# Mutations at the interface of a minibinder with acyl-homoserine-lactone synthase

The binder covers a surface of Komagataeibacter acyl-homoserine-lactone synthase made up of a β-strand, neighboring helices rich in nonpolar side chains, and loops bearing aromatic and charged residues. It is a 64-residue minibinder that pairs its second strand with the target strand and lays its second helix across the adjoining helices and loops.

Target sequence: MIEVVTVENAHWCGTALAEQFKFRYRHFVANEQWEVPFYKGMEYDQFDTPAAVYLVWRDVAGVVRGMIRLLPTNRPYMLETLWPDMMPDPIVLPGPTVWEITRFGVERNLSLSLRKQISAELILACIEFSVLNDIHTYLFLSKLPATDALLNTSGLVQL

Starting binder sequence: LRITPTPDGAYLITLTPDGIDLSVLDDDDSDQAARLRRLIEVLSALLDNQPELEQELERRRRRR

Computed backbone of the complex, before any changes:
């Protein structure tokens, strides 16, 4: 089940906001050993502001097993703030219709089929969110090498 | 979907979701559903690499 958590509805989402911070600690800090700041078993950073939107997948027991954080680029976002040198020459102009996808995570201790399901549901939720909120562009950084065969299908990549 | 190389050998991914019709998944046999499923698979693979890249970039920034 995907929940969309915003500043306007967080109090109606039960524990979802807090549980996504705890998932980020479990997933990125405890399991993956990333060197990022955390506090009281929660991972969060300077971009966890009222402007952030969270797509949160919880199982039937209410446990967060996957999430995405979306950041509007008309407010501070990670790529511009932390890594401006990574932008290629023709950049997408920031604005309310351009958002950054960050903190994608799906719990590793699940079956492959369930992890694929959660990933697909999160991506579909991003697409649905874009329609409802007039988003025309999502941005994110990636490495390619594990997916070279998929990326060689030129029908999905526009140059 | 656009994939643009960065100076450090990573890639900026630009997804333009305009015109994507999620209802095509109701007809599992259609070409449009197959294209959307392949897009989802590509996006999933690209997003799986994001956290590792973010951590490496953050380590580089902190050394400075």
């Amino acid at each position: 089940m995907i929940e969309v958590v915003t500043v306007e509805n967080a109090h109606w989402c039960g524990t979802a906001l807090a549980e996504q911070f705890k998932f980020r600690y479990r997933h990125f800090v405890a399991n993956e050993q990333w060197e990022v700041p955390f506090y009281k078993g929660m991972e969060y950073d300077q971009f966890d502001t009222p402007a952030a939107v969270y797509l949160v997948w919880r199982d039937v027991a209410g446990v967060v097993r996957g999430m995405i954080r979306l950041l509007p680029t008309n407010r501070p976002y990670m790529l511009e703030t932390l890594w401006p040198d990574m932008m290629p020459d023709p950049i997408v102009l920031p604005g309310p219709t351009v958002w950054e996808i960050t903190r994608f995570g799906v719990e590793r201790n699940l079956s492959l089929s369930l992890r694929k399901q959660i990933s697909a549901e999160l991506i579909l939720a991003c697409i649905e969110f874009s329609v409802l909120n007039d988003i025309h562009t999502y941005l994110f950084l990636s490495k390619l090498p594990a997916t070279d065969a998929l990326l060689n299908t030129s029908g999905l990549v526009q140059l | 979907l656009r994939i643009t190389p960065t100076p450090d050998g990573a890639y900026l991914i630009t997804l333009t979701p305009d015109g994507i019709d999620l209802s095509v998944l109701d007809d599992d046999d259609s070409d449009q559903a197959a294209r959307l499923r392949r897009l989802i698979e590509v996006l999933s693979a690209l997003l799986d690499n994001q956290p590792e890249l973010e951590q490496e970039l953050e380590r580089r920034r902190r050394r400075r």

All structures and binding outcomes described here are computed predictions, and none comes from an assay. Each step mutates the template, meaning the best design so far, and is compared with it.

## Step 1: Y11→F

The Y11→F variant is predicted to bind about as well as the template and is not kept. Either ring, on the binder's second strand, rests against target L144 while the backbone hydrogen-bonds to target S142. The tyrosine hydroxyl therefore appears dispensable.

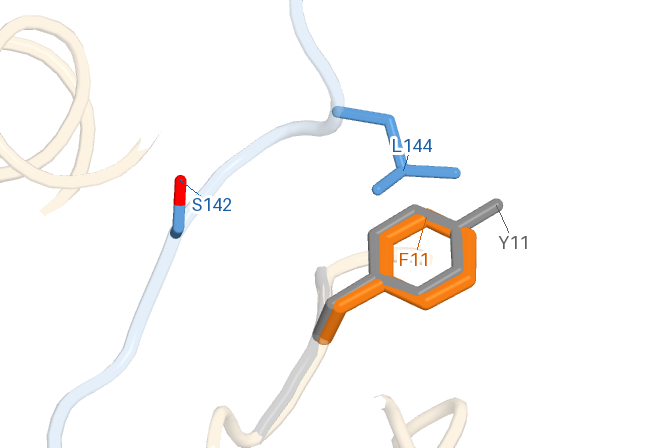
Y11→F beside target S142 and L144, with the old side chain gray, the new one orange and target residues blue. These views use one predicted model apiece and draw its polar contacts as dashes; the text follows the consensus of the predictions, so the two can differ.

## Step 2: L53→A and Q55→N

Against the template, the variant with L53→A and Q55→N wins on predicted affinity and replaces it. Both sites lie in the second helix. Alanine still touches target L141, S142 and K143, while the shorter asparagine keeps target W34 but loses its contacts with E35. Elsewhere, binder S44 gains a hydrogen bond to target S119. Smaller side chains may let the helix seat better, but neither mutation is tested alone.

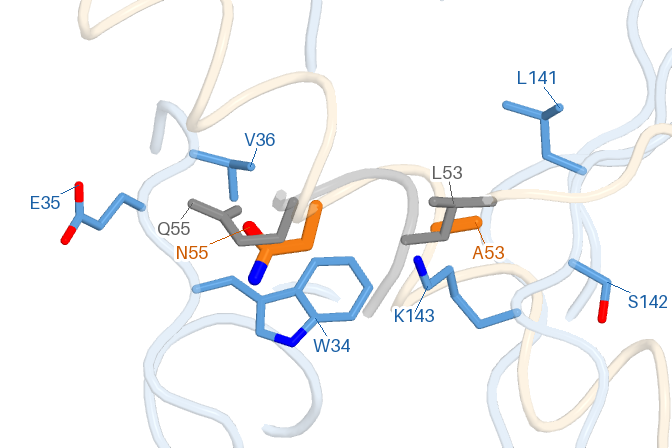
L53→A and Q55→N with target W34, E35, V36, L141, S142 and K143.

## Step 3: R38→L

With R38→L, computed affinity holds, and the template stays. Arginine in the second helix only grazes target T153, whereas leucine meets target L156. Binder L39 loses its own contact with L156, so one nonpolar contact may simply replace another.

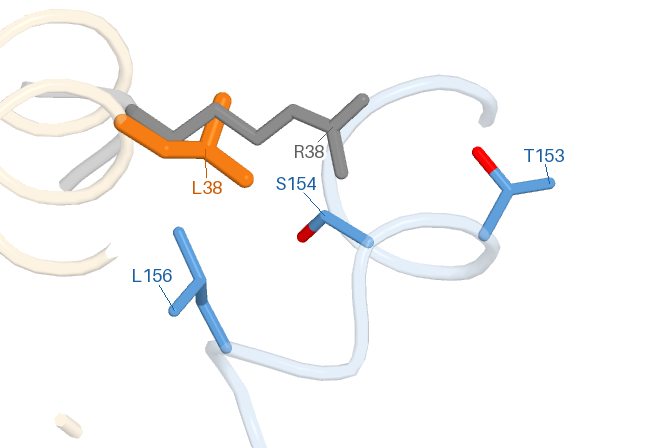
R38→L near target T153, S154 and L156.

## Step 4: R59→M

R59→M is expected to leave complex formation unaffected and is not carried forward. Neither side chain at this second-helix position makes lasting contact with the target, which probably explains why removing the charge matters little.

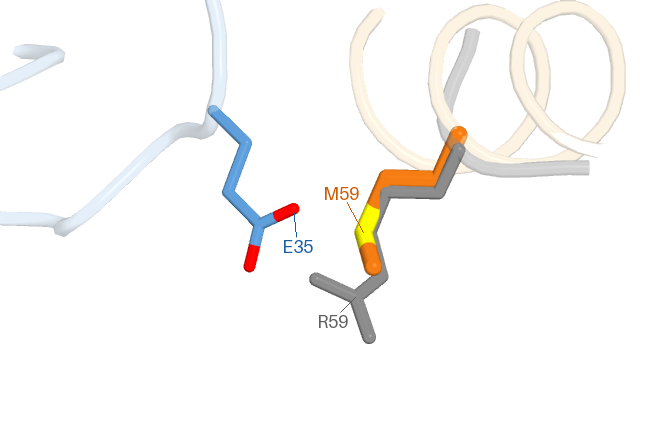
R59→M with target E35.

## Step 5: L57→K

L57→K, in the second helix, disfavors modelled binding and is discarded. Leucine lies against target W83 and M86, and its backbone hydrogen-bonds to W83. Lysine finds no stable partner, and the binder shifts, losing the backbone pairing of its Y11 with target S142. A charged side chain seems poorly suited to this nonpolar patch.

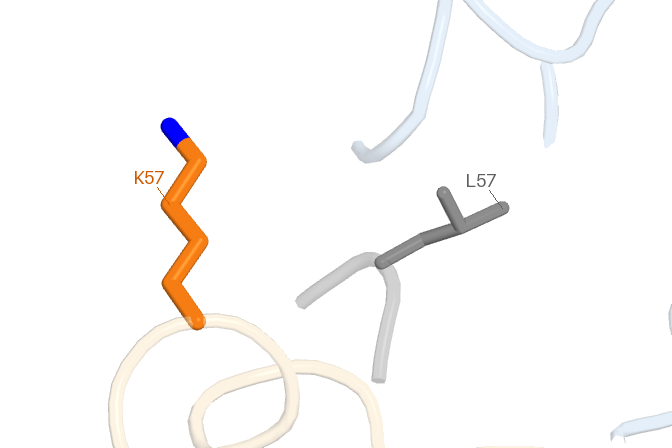
L57→K, with the old binder laid onto the new pose and no target residue close enough to draw.

## Step 6: L15→Y and L25→T

Set against the template, the variant with L15→Y and L25→T is predicted to be an equivalent binder and is not kept. Position 15, on the second strand, retains its backbone bond to target Y138 but stops packing against it. Threonine in the first helix gives up target L124, which binder L36 picks up, perhaps in compensation.

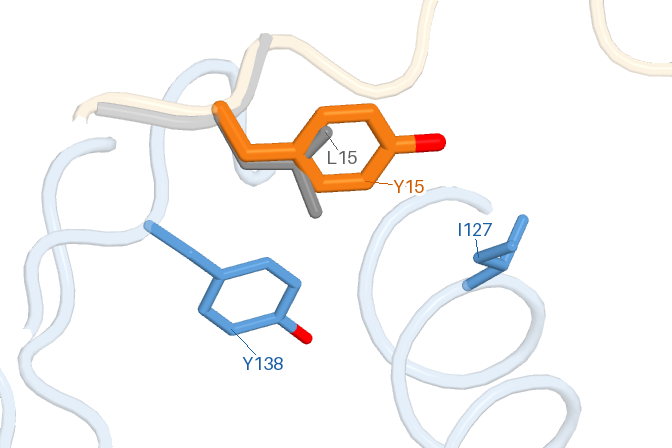
L15→Y beside target I127 and Y138.

## Step 7: Y11→L

The Y11→L variant ties on predicted affinity, leaving the template unchanged. Leucine preserves the backbone bond to target S142 and the contact with L144, and adds packing against S142 and K143. Together with step 1, this suggests that the position does not need an aromatic ring.

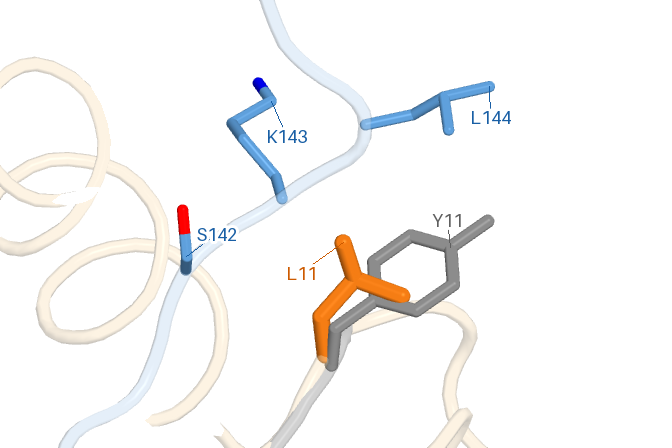
Y11→L beside target S142, K143 and L144.

## Step 8: I13→V

After I13→V, modelled affinity holds, and the template keeps isoleucine. Valine, one carbon smaller, loses contact with target S142 but maintains the second strand's backbone bond and packing with target F140. The extra reach apparently contributes little.

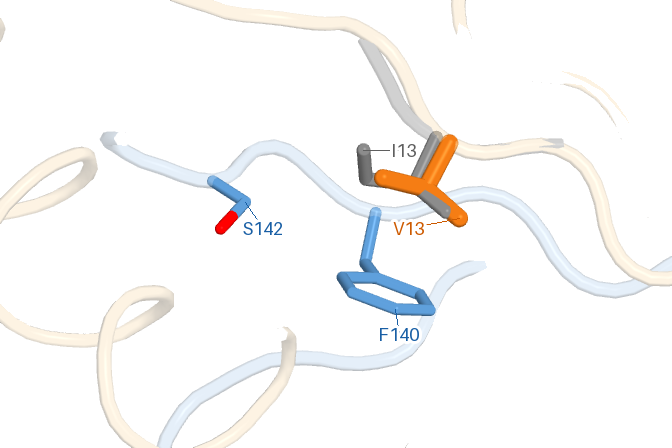
I13→V beside target F140 and S142.

## Step 9: L1→W and L57→M

Together, L1→W and L57→M are expected to disfavor complex formation, and both are dropped. At the binder's N-terminus, tryptophan touches target S154, and a backbone bond to target Q158 disappears. Methionine retains leucine's contacts with target W83 and M86. The Q158 bond also disappears in several neutral steps, so the contacts neither explain the decline nor assign it to one mutation.

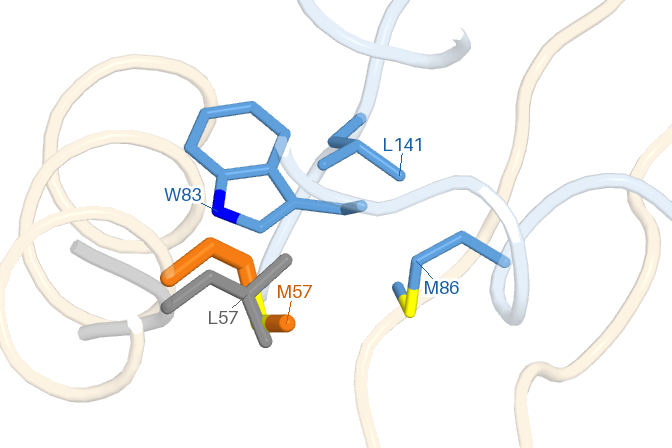
L57→M beside target W83, M86 and L141.

## Step 10: L47→F

L47→F, within the second helix, has a neutral influence on predicted binding and is not adopted. Phenylalanine keeps leucine's contacts with target F104, I123 and F140 and also reaches I68 and I101. This hydrophobic pocket seems to accept a larger residue, although losses elsewhere, including binder I40 against target I123, may cancel any benefit.

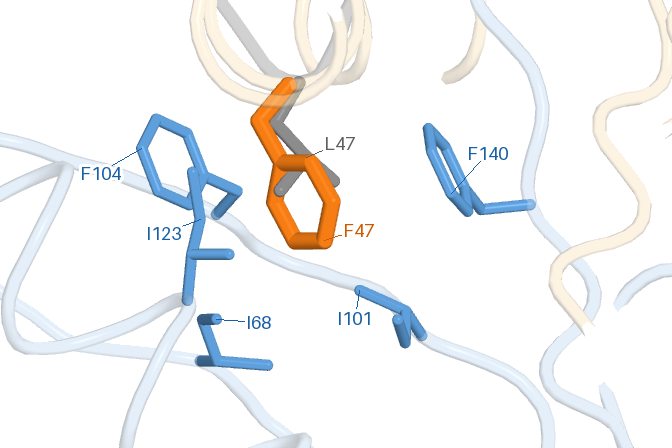
L47→F among target I68, I101, F104, I123 and F140.

## Step 11: E58→L

The E58→L variant is predicted to be a stronger binder and becomes the template. Glutamate in the second helix only brushes target E35, L82 and W83, whereas leucine settles against target W34, M78 and W83. The gain plausibly comes from covering these nonpolar side chains, and perhaps from removing a negative charge near E35.

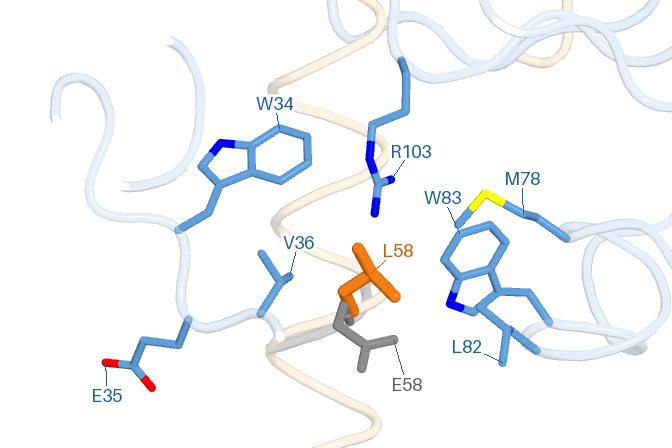
E58→L among target W34, E35, V36, M78, L82, W83 and R103.

## Step 12: L22→I

Against the template, the L22→I variant wins on computed affinity and is carried forward. Isoleucine in the first helix stays on target L124 and I127 but no longer touches E128. Its branching may fit the nonpolar pair better, though no new contact accounts for the gain.

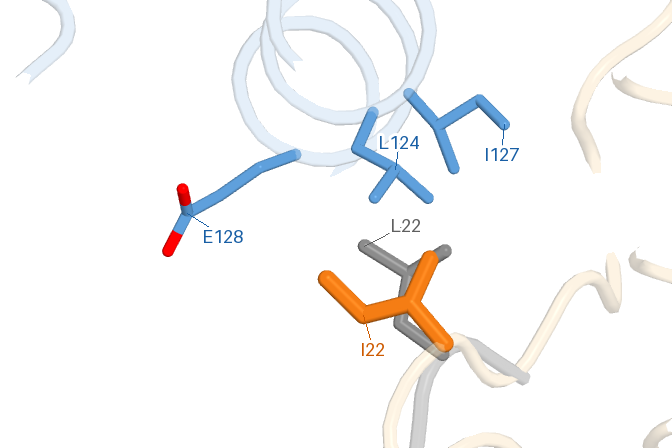
L22→I beside target L124, I127 and E128.

## Step 13: T6→M

As a result of T6→M, predicted affinity decreases sharply, and the template stands. Threonine on the first strand touches target M86, and methionine also reaches target L141. In the second helix, however, binder N49 loses its backbone pairing with target K143, and binder P51 leaves target F28. The longer side chain may disturb how that helix sits.

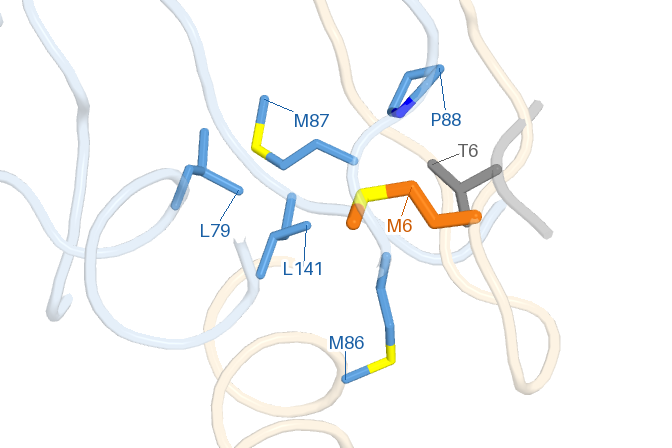
T6→M near target L79, M86, M87, P88 and L141.

## Step 14: L47→I

L47→I is expected to strongly disfavor complex formation and is rejected. Isoleucine keeps target F104 and I123 but exchanges F140 for I101, and binder N49 and P51 lose the same contacts as in step 13. Leucine and phenylalanine both reach F140, so the cost may come from branching next to the backbone, which changes the fit and is less favorable in a helix.

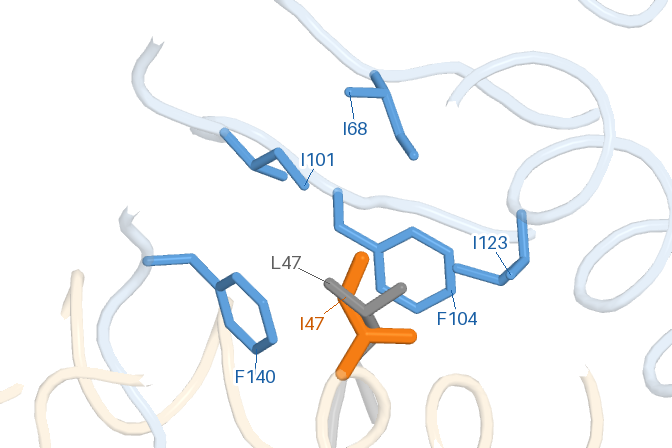
L47→I among target I68, I101, F104, I123 and F140.

## Step 15: D8→L

D8→L, in the loop between the binder's strands, strongly disfavors modelled binding and is discarded. Aspartate touches target M86, but the leucine variant cannot be placed reliably on the target, so its contacts are unknown. Aspartate often stabilizes tight turns, and losing that support is one possible cause.

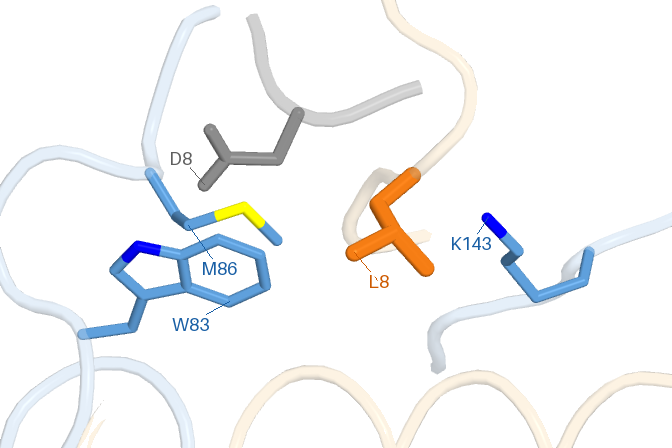
The D8→L variant laid onto the earlier design's pose, near target W83, M86 and K143.

## Step 16: T6→M and Q50→A

Set against the template, the variant with T6→M and Q50→A is predicted to be a far weaker binder and is not kept. Methionine extends from target M86 to P88 and L141. In the second helix, glutamine contacts target T102 and F140 and hydrogen-bonds to the F104 backbone, whereas alanine makes only glancing contacts. Since T6→M alone already causes a large decline, the cost of Q50→A remains unresolved.

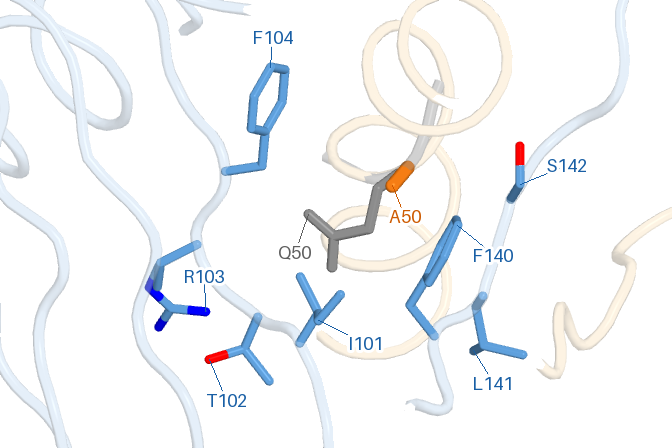
Q50→A near target I101 to F104 and F140 to S142.

## Step 17: I13→V and R61→Y

The variant with I13→V and R61→Y wins on predicted affinity and becomes the template. Valine again keeps target F140 and releases S142. Tyrosine, late in the second helix, lies against target L82 as arginine does, and its ring may suit that nonpolar partner better. The neutral result of I13→V in step 8 points toward R61→Y, although that comparison uses an earlier template and the mutations could act jointly.

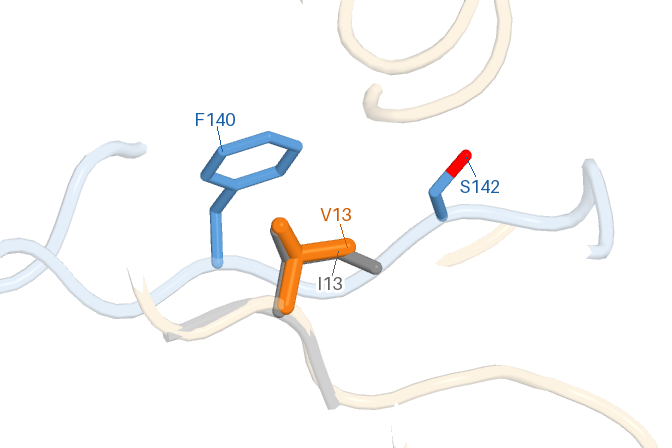
I13→V with target F140 and S142.

## The final design and what the target favors

The best design carries I13→V, L22→I, L53→A, Q55→N, E58→L and R61→Y. It is predicted to bind far better than the starting design, and its interface is modelled with confidence.

Final binder sequence: LRITPTPDGAYLVTLTPDGIDISVLDDDDSDQAARLRRLIEVLSALLDNQPEAENELLRRYRRR

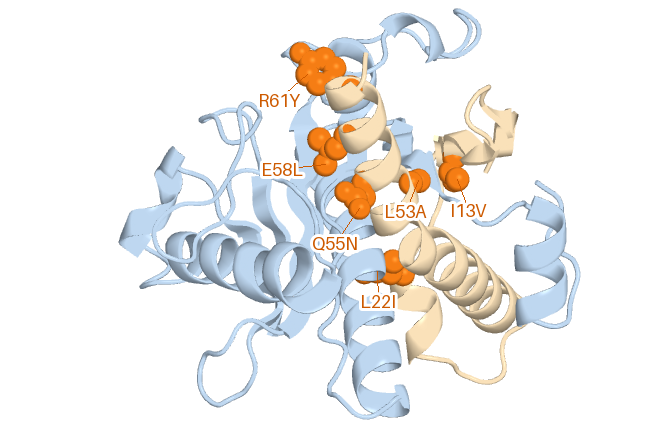
The final complex, with the target pale blue, the binder pale orange and side chains that differ from the start as orange spheres.

The predictions favor a binder whose positions 11, 13 and 15 pair through the backbone with target S142, F140 and Y138, with some freedom among hydrophobic side chains. In the first helix, they prefer isoleucine to leucine at 22, against target L124 and I127.

Along the second helix, they favor leucine or phenylalanine at 47 for the pocket around target F104 and F140, and leucines at 57 and 58 for the patch formed by target W34, M78, L82 and W83. Smaller residues at 53 and 55 are favored as a pair, as is tyrosine at 61 with valine at 13. The final model also has polar links from binder Q50 and E54 to target F104 and R103, though their individual value is untested.

The predictions argue against lysine at binder position 57, isoleucine at 47, methionine at 6, leucine in place of the loop aspartate at 8, and tryptophan at 1 combined with methionine at 57. Added hydrophobicity appears to help where it meets a nonpolar patch without disturbing the binder's strand pairing or the seating of its second helix.